# Nanobody design against a Cupin 2 conserved barrel domain-containing protein

The target is the Cupin 2 conserved barrel domain-containing protein from Candidatus Magasanikbacteria bacterium.

Target sequence: MAKREKNLERFIEIFAFTEDTSKQGRVLESVKVGDVYMSRLRIAPGVTTGNYYYSDTNVLMSVECGAVMMYCENVETKERIEMKVKPGEKLIEIGPKVARATKNIGKKDAILIFFSDKPLRSSTSFSYVVI

Starting nanobody, numbered sequentially: QVQLQESGGGLVQAGGSLRLSCVASGRISSSTIMVWFRQAPGKERKFVAAILAGVTIYAESVKGRFTISRDNAKNTVHLQMNSLKPEDTAVYYCHSRNIRSRRRYWGKGTQVTVSS

Computed backbone of the complex, before any changes:
């Protein structure tokens, strides 16, 4: 987990991101701030990443750069949604048991920001092919 | 249970500024994202800005012009709106959403009208 850096005056707090490069074509950076996790995901052009759901994690996400296609499926009801998301267009909440995959459909890196109550790479994530 | 009350809306000429405030009746936890939405007549409610744990997110149409901030001591969220345009005319809603409990609250909205 990300560590809180000590500072001498306590009027600022500095948090270092933890980087995860374990999957080709994307970099996930995460930091815990208070009771929430903030994550930044960089996806290379043409790359699809995700194909996970969580048993208990609630996630809020926003696209900050680039253009992506989001694919979501509720693993219990099998209801599906596919949507194109442009920067600054939507704030999307993805609850437990909703599998997600994200494809960068642009020509430059896509950058997404996440807030979640638990780390996005955790033991409660389950592989699930959405696309 | 949290109640949200917006204030600071009004009529302003294009290029002007307004500062909206949203006061919460209860403590806003560190797991609570505070969001401003806006809704023009006959249109869907659209995201404007959000703040969680000091991290801010903005709609592309307002970046560089609007600033969201949070005063935890006063349980208040502000939206400083500069360089206003007629297209910013809308009812602005304060919204809170707790990521852990998924509890959600809406304010009643405050009207912002930007004349050309």
């Amino acid at each position: 987990m990300a560590k809180r850096e000590k500072n001498l005056e306590r009027f600022i707090e500095i948090f270092a991101f933890t980087e995860d490069t374990s999957k080709q074509g994307r970099v996930l950076e995460s930091v815990k701030v208070g009771d929430v996790y903030m994550s930044r995901l960089r996806i290379a052009p043409g790359v699809t990443t995700g194909n996970y759901y969580y048993s208990d994690t609630n996630v809020l996400m926003s696209v900050e750069c680039g253009a992506v296609m989001m694919y979501c499926e509720n693993v219990e009801t099998k209801e599906r949604i596919e949507m194109k998301v442009k920067p600054g267009e939507k704030l999307i909440e993805i609850g437990p048991k909703v599998a997600r995959a994200t494809k960068n459909i642009g020509k430059k890196d896509a950058i997404l920001i996440f807030f979640s109550d638990k780390p996005l790479r955790s033991s409660t994530s389950f592989s699930y092919v959405v696309i | 249970q949290v109640q949200l009350q917006e204030s600071g809306g009004g009529l302003v000429q294009a290029g002007g500024s307004l500062r909206l405030s949203c006061v919460a009746s209860g403590r806003i936890s560190s797991s609570t994202i505070m969001v401003w939405f806006r809704q023009a007549p006959g249109k869907e409610r659209k995201f404007v800005a959000a703040i969680l744990a000091g991290v801010t997110i903005y709609a592309e149409s307002v970046k560089g012009r609007f600033t969201i901030s949070r005063d935890n001591a006063k349980n208040t969220v502000h939206l400083q709106m500069n360089s206003l345009k007629p297209e910013d005319t809308a009812v602005y809603y304060c919204h809170s959403r707790n990521i852990r409990s998924r509890r959600r609250y809406w304010g009643k909205g405050t009207q912002v009208t930007v004349s050309s």

All structures and binding outcomes here are computed predictions, not measurements.

## Leu52Met + Ile57Leu

Both replacements are in CDR2. The starting nanobody cannot be placed reliably on the target, so the old residues have no known partners. The mutant is predicted to bind better and becomes the working design.

Met52 lies against target Val36 and Phe115, while Leu57 grazes target Ser62, Glu64, Leu91, Ile113 and Phe115. The reshaped side chains may fit this largely hydrophobic strand surface better, though neither is tested alone.

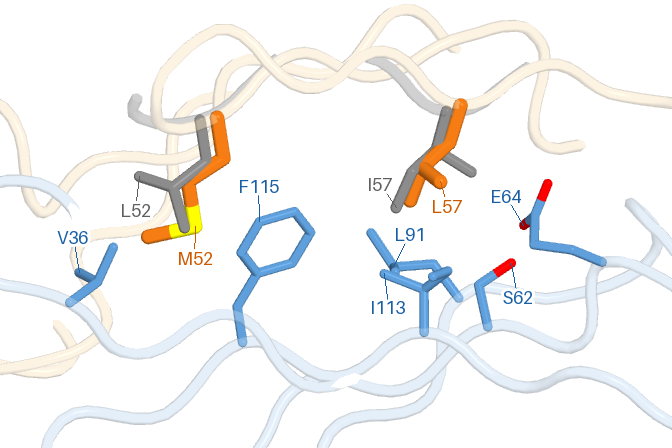
Ile57Leu and Leu52Met near target Val36, Ile113 and Phe115, with old side chains gray, new ones orange and target residues blue. Each close-up shows one of several predicted models, with close polar atoms joined by dashes; the text counts only contacts that most of the models share.

## Val35Phe + Tyr58Ser

Val35 in CDR1 brushes target Leu91, and Tyr58 in CDR2 brushes target Gly88. When the pair is modeled, the complex is strongly destabilized.

No dependable binding arrangement remains. With such light original contacts, the cause could lie within the nanobody, where phenylalanine may crowd its neighbors or serine may remove aromatic support.

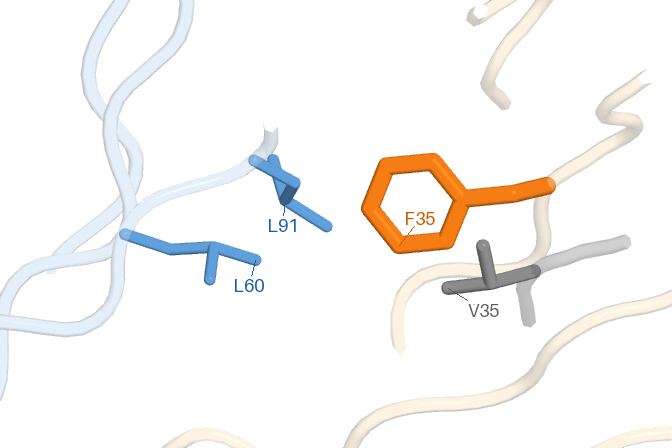
Val35Phe with target Leu60 and Leu91.

## Ser30Val + Arg104Tyr

Ser30 in CDR1 hydrogen-bonds to target Asp35, and Arg104 in CDR3 forms a salt bridge with target Glu93. The prediction is a setback.

The mutant's placement is uncertain. Valine has no hydroxyl and tyrosine no positive charge, so either could cost an interaction with an acidic partner.

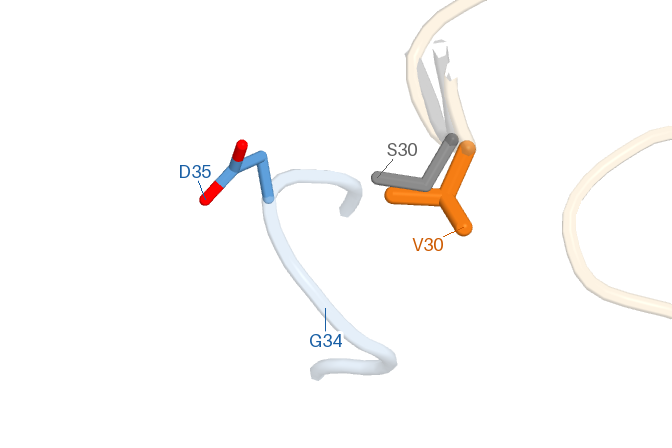
Ser30Val with target Gly34 and Asp35.

## Tyr58Phe + Ile99Phe

Tyr58 only skims target Gly88, whereas Ile99 in CDR3 nestles among target Asn58, Leu60, Phe115 and Ser116. The expected effect on affinity is severely detrimental.

The model cannot settle on a complex. An aromatic ring may be too bulky for the space isoleucine fills, although the lost tyrosine hydroxyl could also contribute.

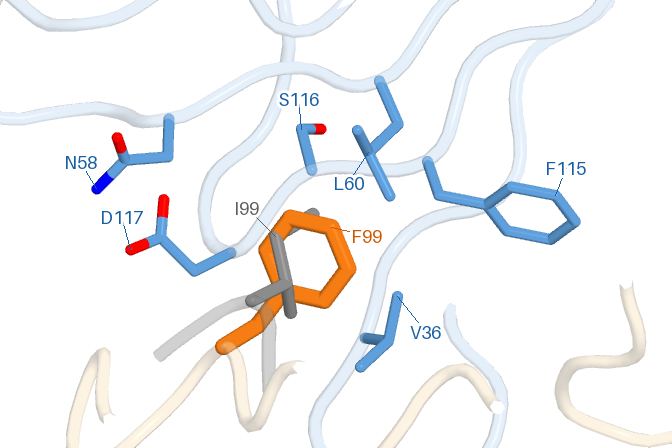
Ile99Phe amid target Asn58, Leu60, Phe115 and Ser116.

## Val55Leu + Leu57Ile

Val55 in CDR2 rests against target Met38 and Phe115, and Leu57 lightly meets the patch around target Ile113. Against the working design, predicted binding is much worse.

Restoring the original isoleucine while enlarging position 55 leaves no reliable docking. Both residues remain hydrophobic, which suggests that size and branching matter here.

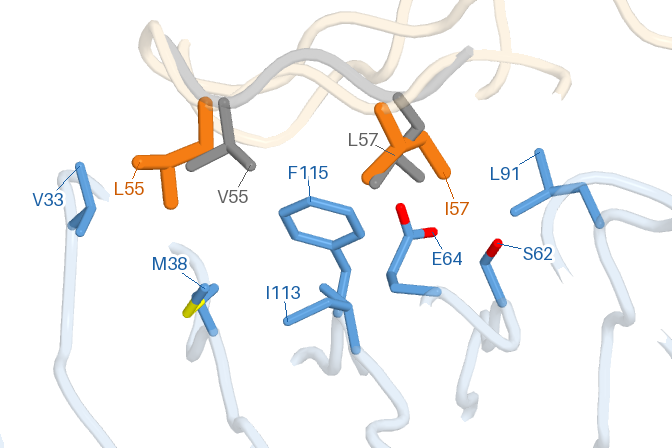
Leu57Ile and Val55Leu near target Met38, Ile113 and Phe115.

## Ala53Trp + Arg100Gly

Ala53 in CDR2 sits against target Val33, and Arg100 in CDR3 against target Asp35. The modeled complex is greatly destabilized.

New contacts cannot be assigned with confidence. Tryptophan may not fit where a methyl group sat, and glycine both removes a positive side chain and probably loosens CDR3.

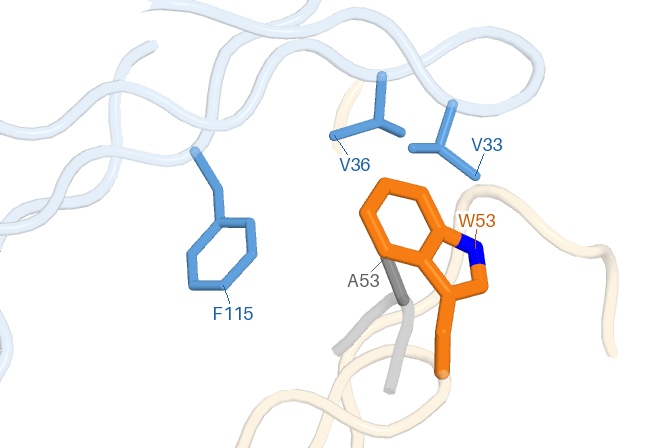
Ala53Trp with target Val33, Val36 and Phe115.

## Ser31Asn + Ala53His

Ser31 in CDR1 has glancing contact with target Asp35 and Val36, while Ala53 meets target Val33. This mutant is a predicted step backward.

It has no trustworthy position on the target. Both rings tried at 53 appear in weaker designs, hinting at limited room, but each comes with another replacement.

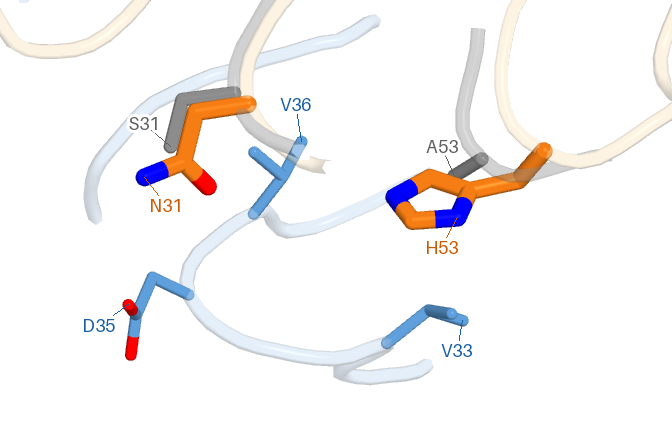
Ala53His and Ser31Asn near target Val33, Asp35 and Val36.

## Ser30Ile + Arg102Met

Ser30 supplies the hydrogen bond to target Asp35, and Arg102 in CDR3 leans on target Asn58 and Pro96. Expected affinity falls sharply.

The binding geometry becomes uncertain. Isoleucine cannot replace serine's hydrogen bond, and methionine keeps much of arginine's reach but loses its charge near an acidic part of the target. Either could be responsible.

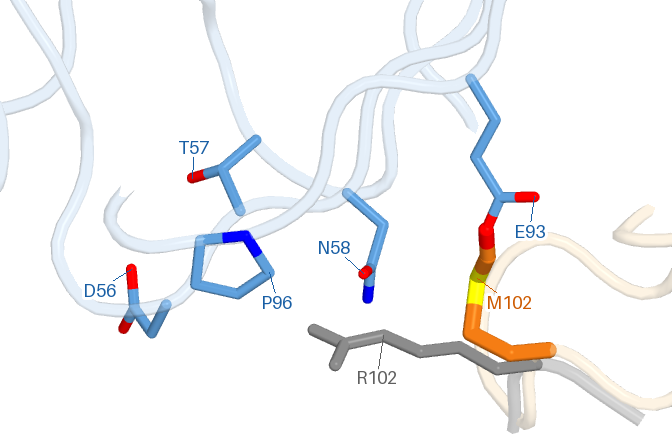
Arg102Met near target Asp56, Asn58, Glu93 and Pro96.

## Leu57Arg + Arg102Glu

Leu57 borders target Leu91, Ile113 and Phe115, and Arg102 lies along target Asn58 and Pro96. Binding is predicted to be far weaker than the working design's.

No convincing complex emerges. Arginine brings charge to a mostly nonpolar patch, while glutamate may be repelled by target Asp56 and Glu93.

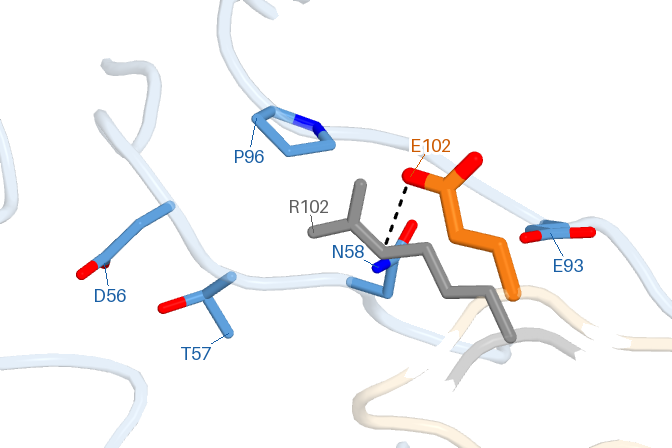
Arg102Glu near target Asp56, Asn58, Glu93 and Pro96.

## Met52Leu + Arg100Lys

Met52 contacts target Val36 and Phe115, and Arg100 contacts target Asp35. The modeled complex is about as stable as before, and the working design stays unchanged.

Leu52 keeps methionine's partners. Lys100 stays against target Asp35 and adds a salt bridge to it, while Ile99 loses touch with target Asn58. Both conservative replacements seem tolerated, hinting that Leu57 mattered more than Met52 in the first mutant.

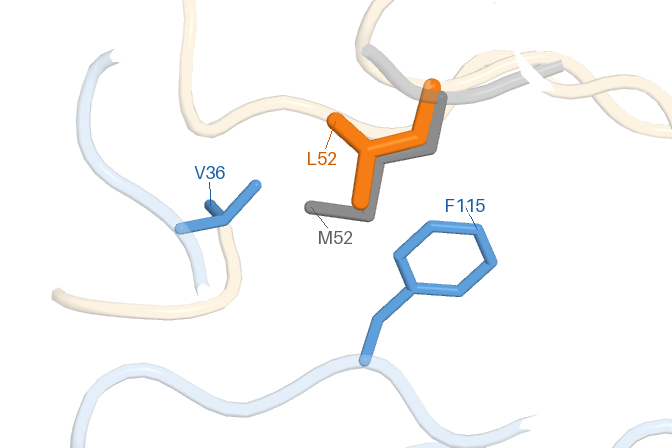
Met52Leu with target Val36 and Phe115.

## Ile33Val + Arg97Lys

Ile33 in CDR1 presses against target Leu60. Arg97 in CDR3 contacts target Leu60 and Glu93, forming a salt bridge with the latter. The computed result is a setback.

The nanobody is no longer reliably placed. Both replacements keep their chemical class but are smaller, so lost reach or the loss of arginine's broad guanidinium group may explain it.

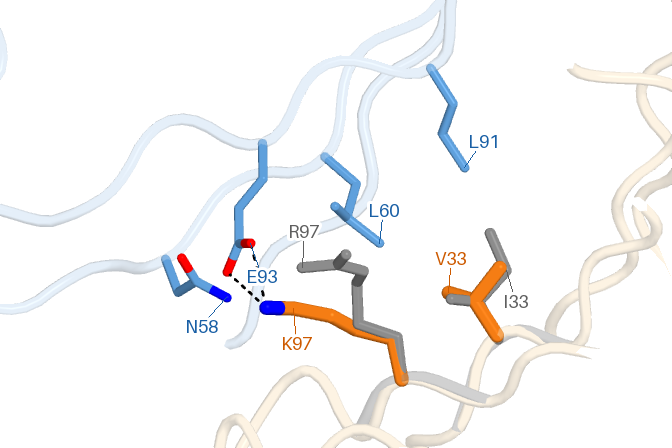
Arg97Lys and Ile33Val near target Leu60, Leu91 and Glu93.

## Ser31Leu + Arg100Lys

Ser31 only grazes target Asp35 and Val36, and Arg100 rests on target Asp35. The expected effect on affinity is strongly beneficial, making this the working design.

Leu31 makes fuller contact with target Asp35 and Val36 and reaches target Asp117, which is now also Lys100's partner. Ile33 gains target Leu91, and Ile99 trades target Asn58 and Phe115 for Asp117. Leucine plausibly fills space that serine left open. It is the likelier contributor, since Arg100Lys also appeared in a neutral mutant, but it is not isolated.

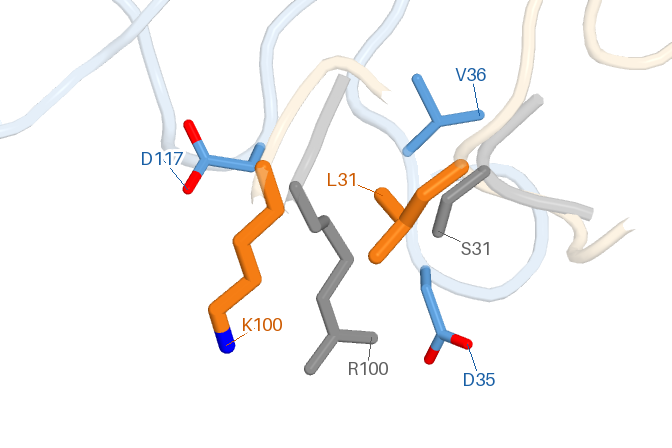
Ser31Leu and Arg100Lys with target Asp35, Val36 and Asp117.

## Tyr58Gln + Lys100Arg

Tyr58 brushes target Gly88, and Lys100 lies against target Asp117. Predicted binding is equivalent to the working design's, so neither replacement is kept.

Gln58 retains the faint contact. Arg100 forms a salt bridge with target Asp117 and a backbone hydrogen bond to target Asn58, with no net gain. Position 100 seems to accept either basic residue, and position 58 apparently need not be aromatic.

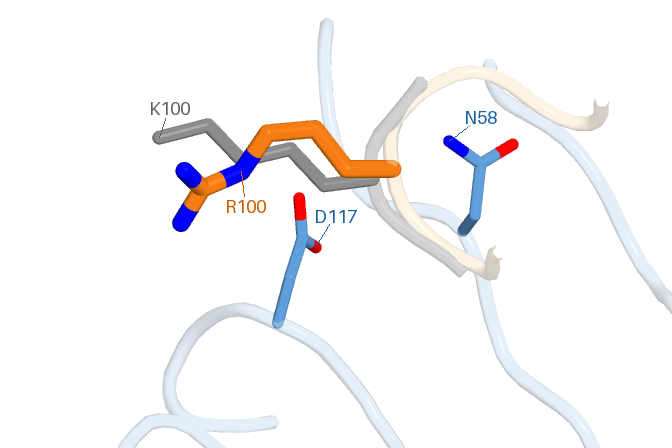
Lys100Arg with target Asn58 and Asp117.

## Thr56Gly + Arg104Ser

Neither Thr56 in CDR2 nor Arg104 touches the target consistently in the working design, Arg104's earlier salt bridge having gone. In the model the complex is stabilized, and both replacements are carried forward.

Gly56 and Ser104 have no persistent partners either. Some close packing even disappears: Arg97 with target Glu93, Lys100 with target Asp117, and Arg102 with target Asn58. The contacts do not explain the gain, though altered loop conformations might.

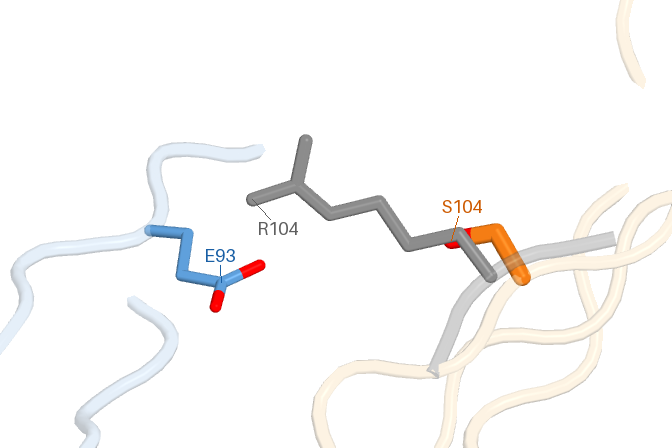
Arg104Ser with target Glu93.

## Met52Lys + Ile99Ser

Met52 covers target Val36 and Phe115. Ile99 fits against target Leu60, Ser116 and Asp117, with a backbone hydrogen bond to target Asn58. The prediction is a major setback.

No reliable complex is found. Lysine would put a charge on hydrophobic surface, and serine would vacate much of isoleucine's space, so both could erode the nonpolar core of the interface.

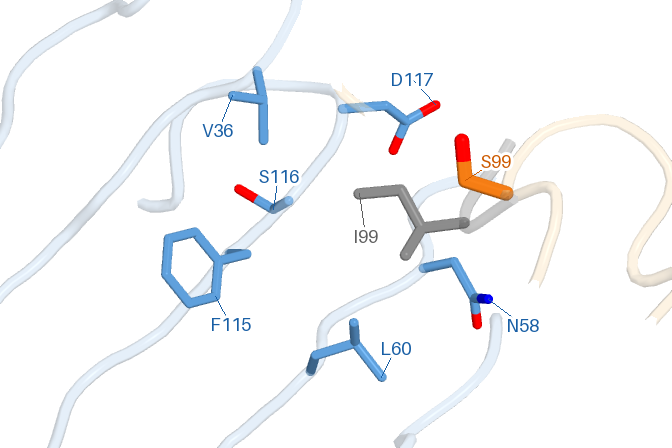
Ile99Ser laid onto the earlier design's pose, near target Asn58, Leu60, Ser116 and Asp117.

## Ser30Lys + Leu31Asn

Ser30 hydrogen-bonds to target Asp35, and Leu31 sits against target Asp35, Val36 and Asp117. The expected effect on affinity is highly detrimental.

The nanobody still docks, but Lys30 merely brushes target Val36 and forms no salt bridge with Asp35. Asn31 only skims those same residues and misses target Asp117. Losing the short hydrogen bond and leucine's snug fit probably explains the drop, and a nearby opposite charge does not make up for it.

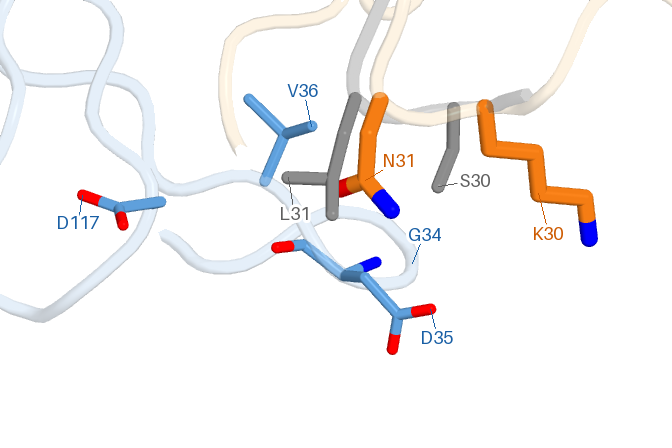
Leu31Asn and Ser30Lys near target Asp35, Val36 and Asp117.

## Leu57Ala + Arg102Tyr

Leu57 now rests against target Ile113, and Arg102 forms a salt bridge with target Glu93. Compared with the working design, predicted binding is much poorer.

The mutant cannot be positioned confidently. Alanine is probably too short to reach target Ile113, and tyrosine cannot supply the charge for the salt bridge.

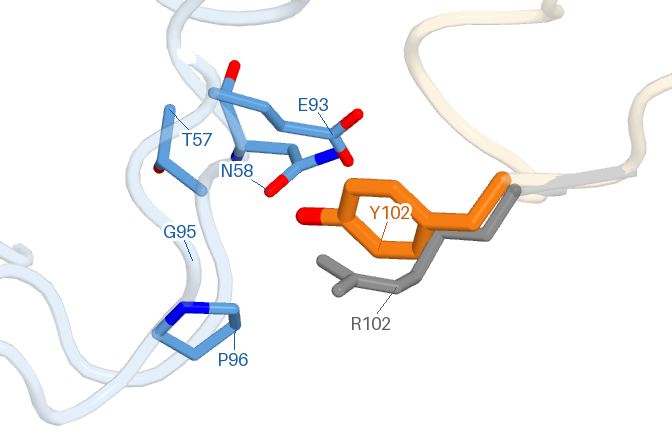
Arg102Tyr laid onto the earlier design's pose, near target Asn58, Glu93 and Pro96.

## What this target wants from a binder

The best design carries Ser31Leu + Leu52Met + Thr56Gly + Ile57Leu + Arg100Lys + Arg104Ser. It is predicted to bind far better than the starting nanobody, with moderate confidence in the modeled interface.

Final sequence: QVQLQESGGGLVQAGGSLRLSCVASGRISSLTIMVWFRQAPGKERKFVAAIMAGVGLYAESVKGRFTISRDNAKNTVHLQMNSLKPEDTAVYYCHSRNIKSRRSYWGKGTQVTVSS

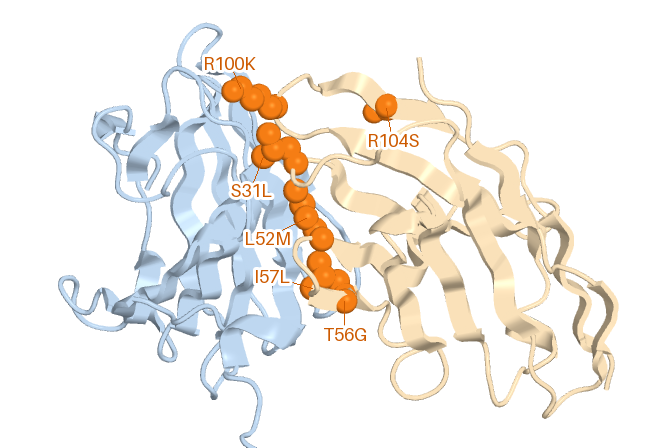
The whole final complex, with the target pale blue, the binder pale orange and side chains that differ from the start as orange spheres.

The predictions favor closely fitted nonpolar side chains over the target's strands, although paired replacements make each preference an inference. In CDR2, that means methionine or leucine at 52 against target Val36 and Phe115, a small Ala53 against target Val33, Val55 against target Met38 and Phe115, and Leu57 against target Ile113. In CDR1, Leu31 covers target Asp35, Val36 and Asp117, while Ile33 meets target Leu60 and Leu91. In CDR3, Ile99 fits against target Leu60, Ser116 and Asp117, with a backbone hydrogen bond to target Asn58.

Around that core, the models favor Ser30 for its hydrogen bond to target Asp35, and arginines at binder positions 97 and 102 for salt bridges with target Glu93. Binder position 100 takes lysine or arginine, and positions 56 and 104 do well with small residues that make no lasting contact.

The predictions argue against rings at binder positions 35, 53 and 99, charges at 52 and 57, and smaller or polar substitutes for Leu31, Ile33, Leu57 and Ile99. They also disfavor replacing Ser30, Arg97 or Arg102. Even conservative replacements at 33, 55, 57 and 97 appear in mutants predicted to bind worse, so this surface seems to want the matching shape as well as the matching chemistry.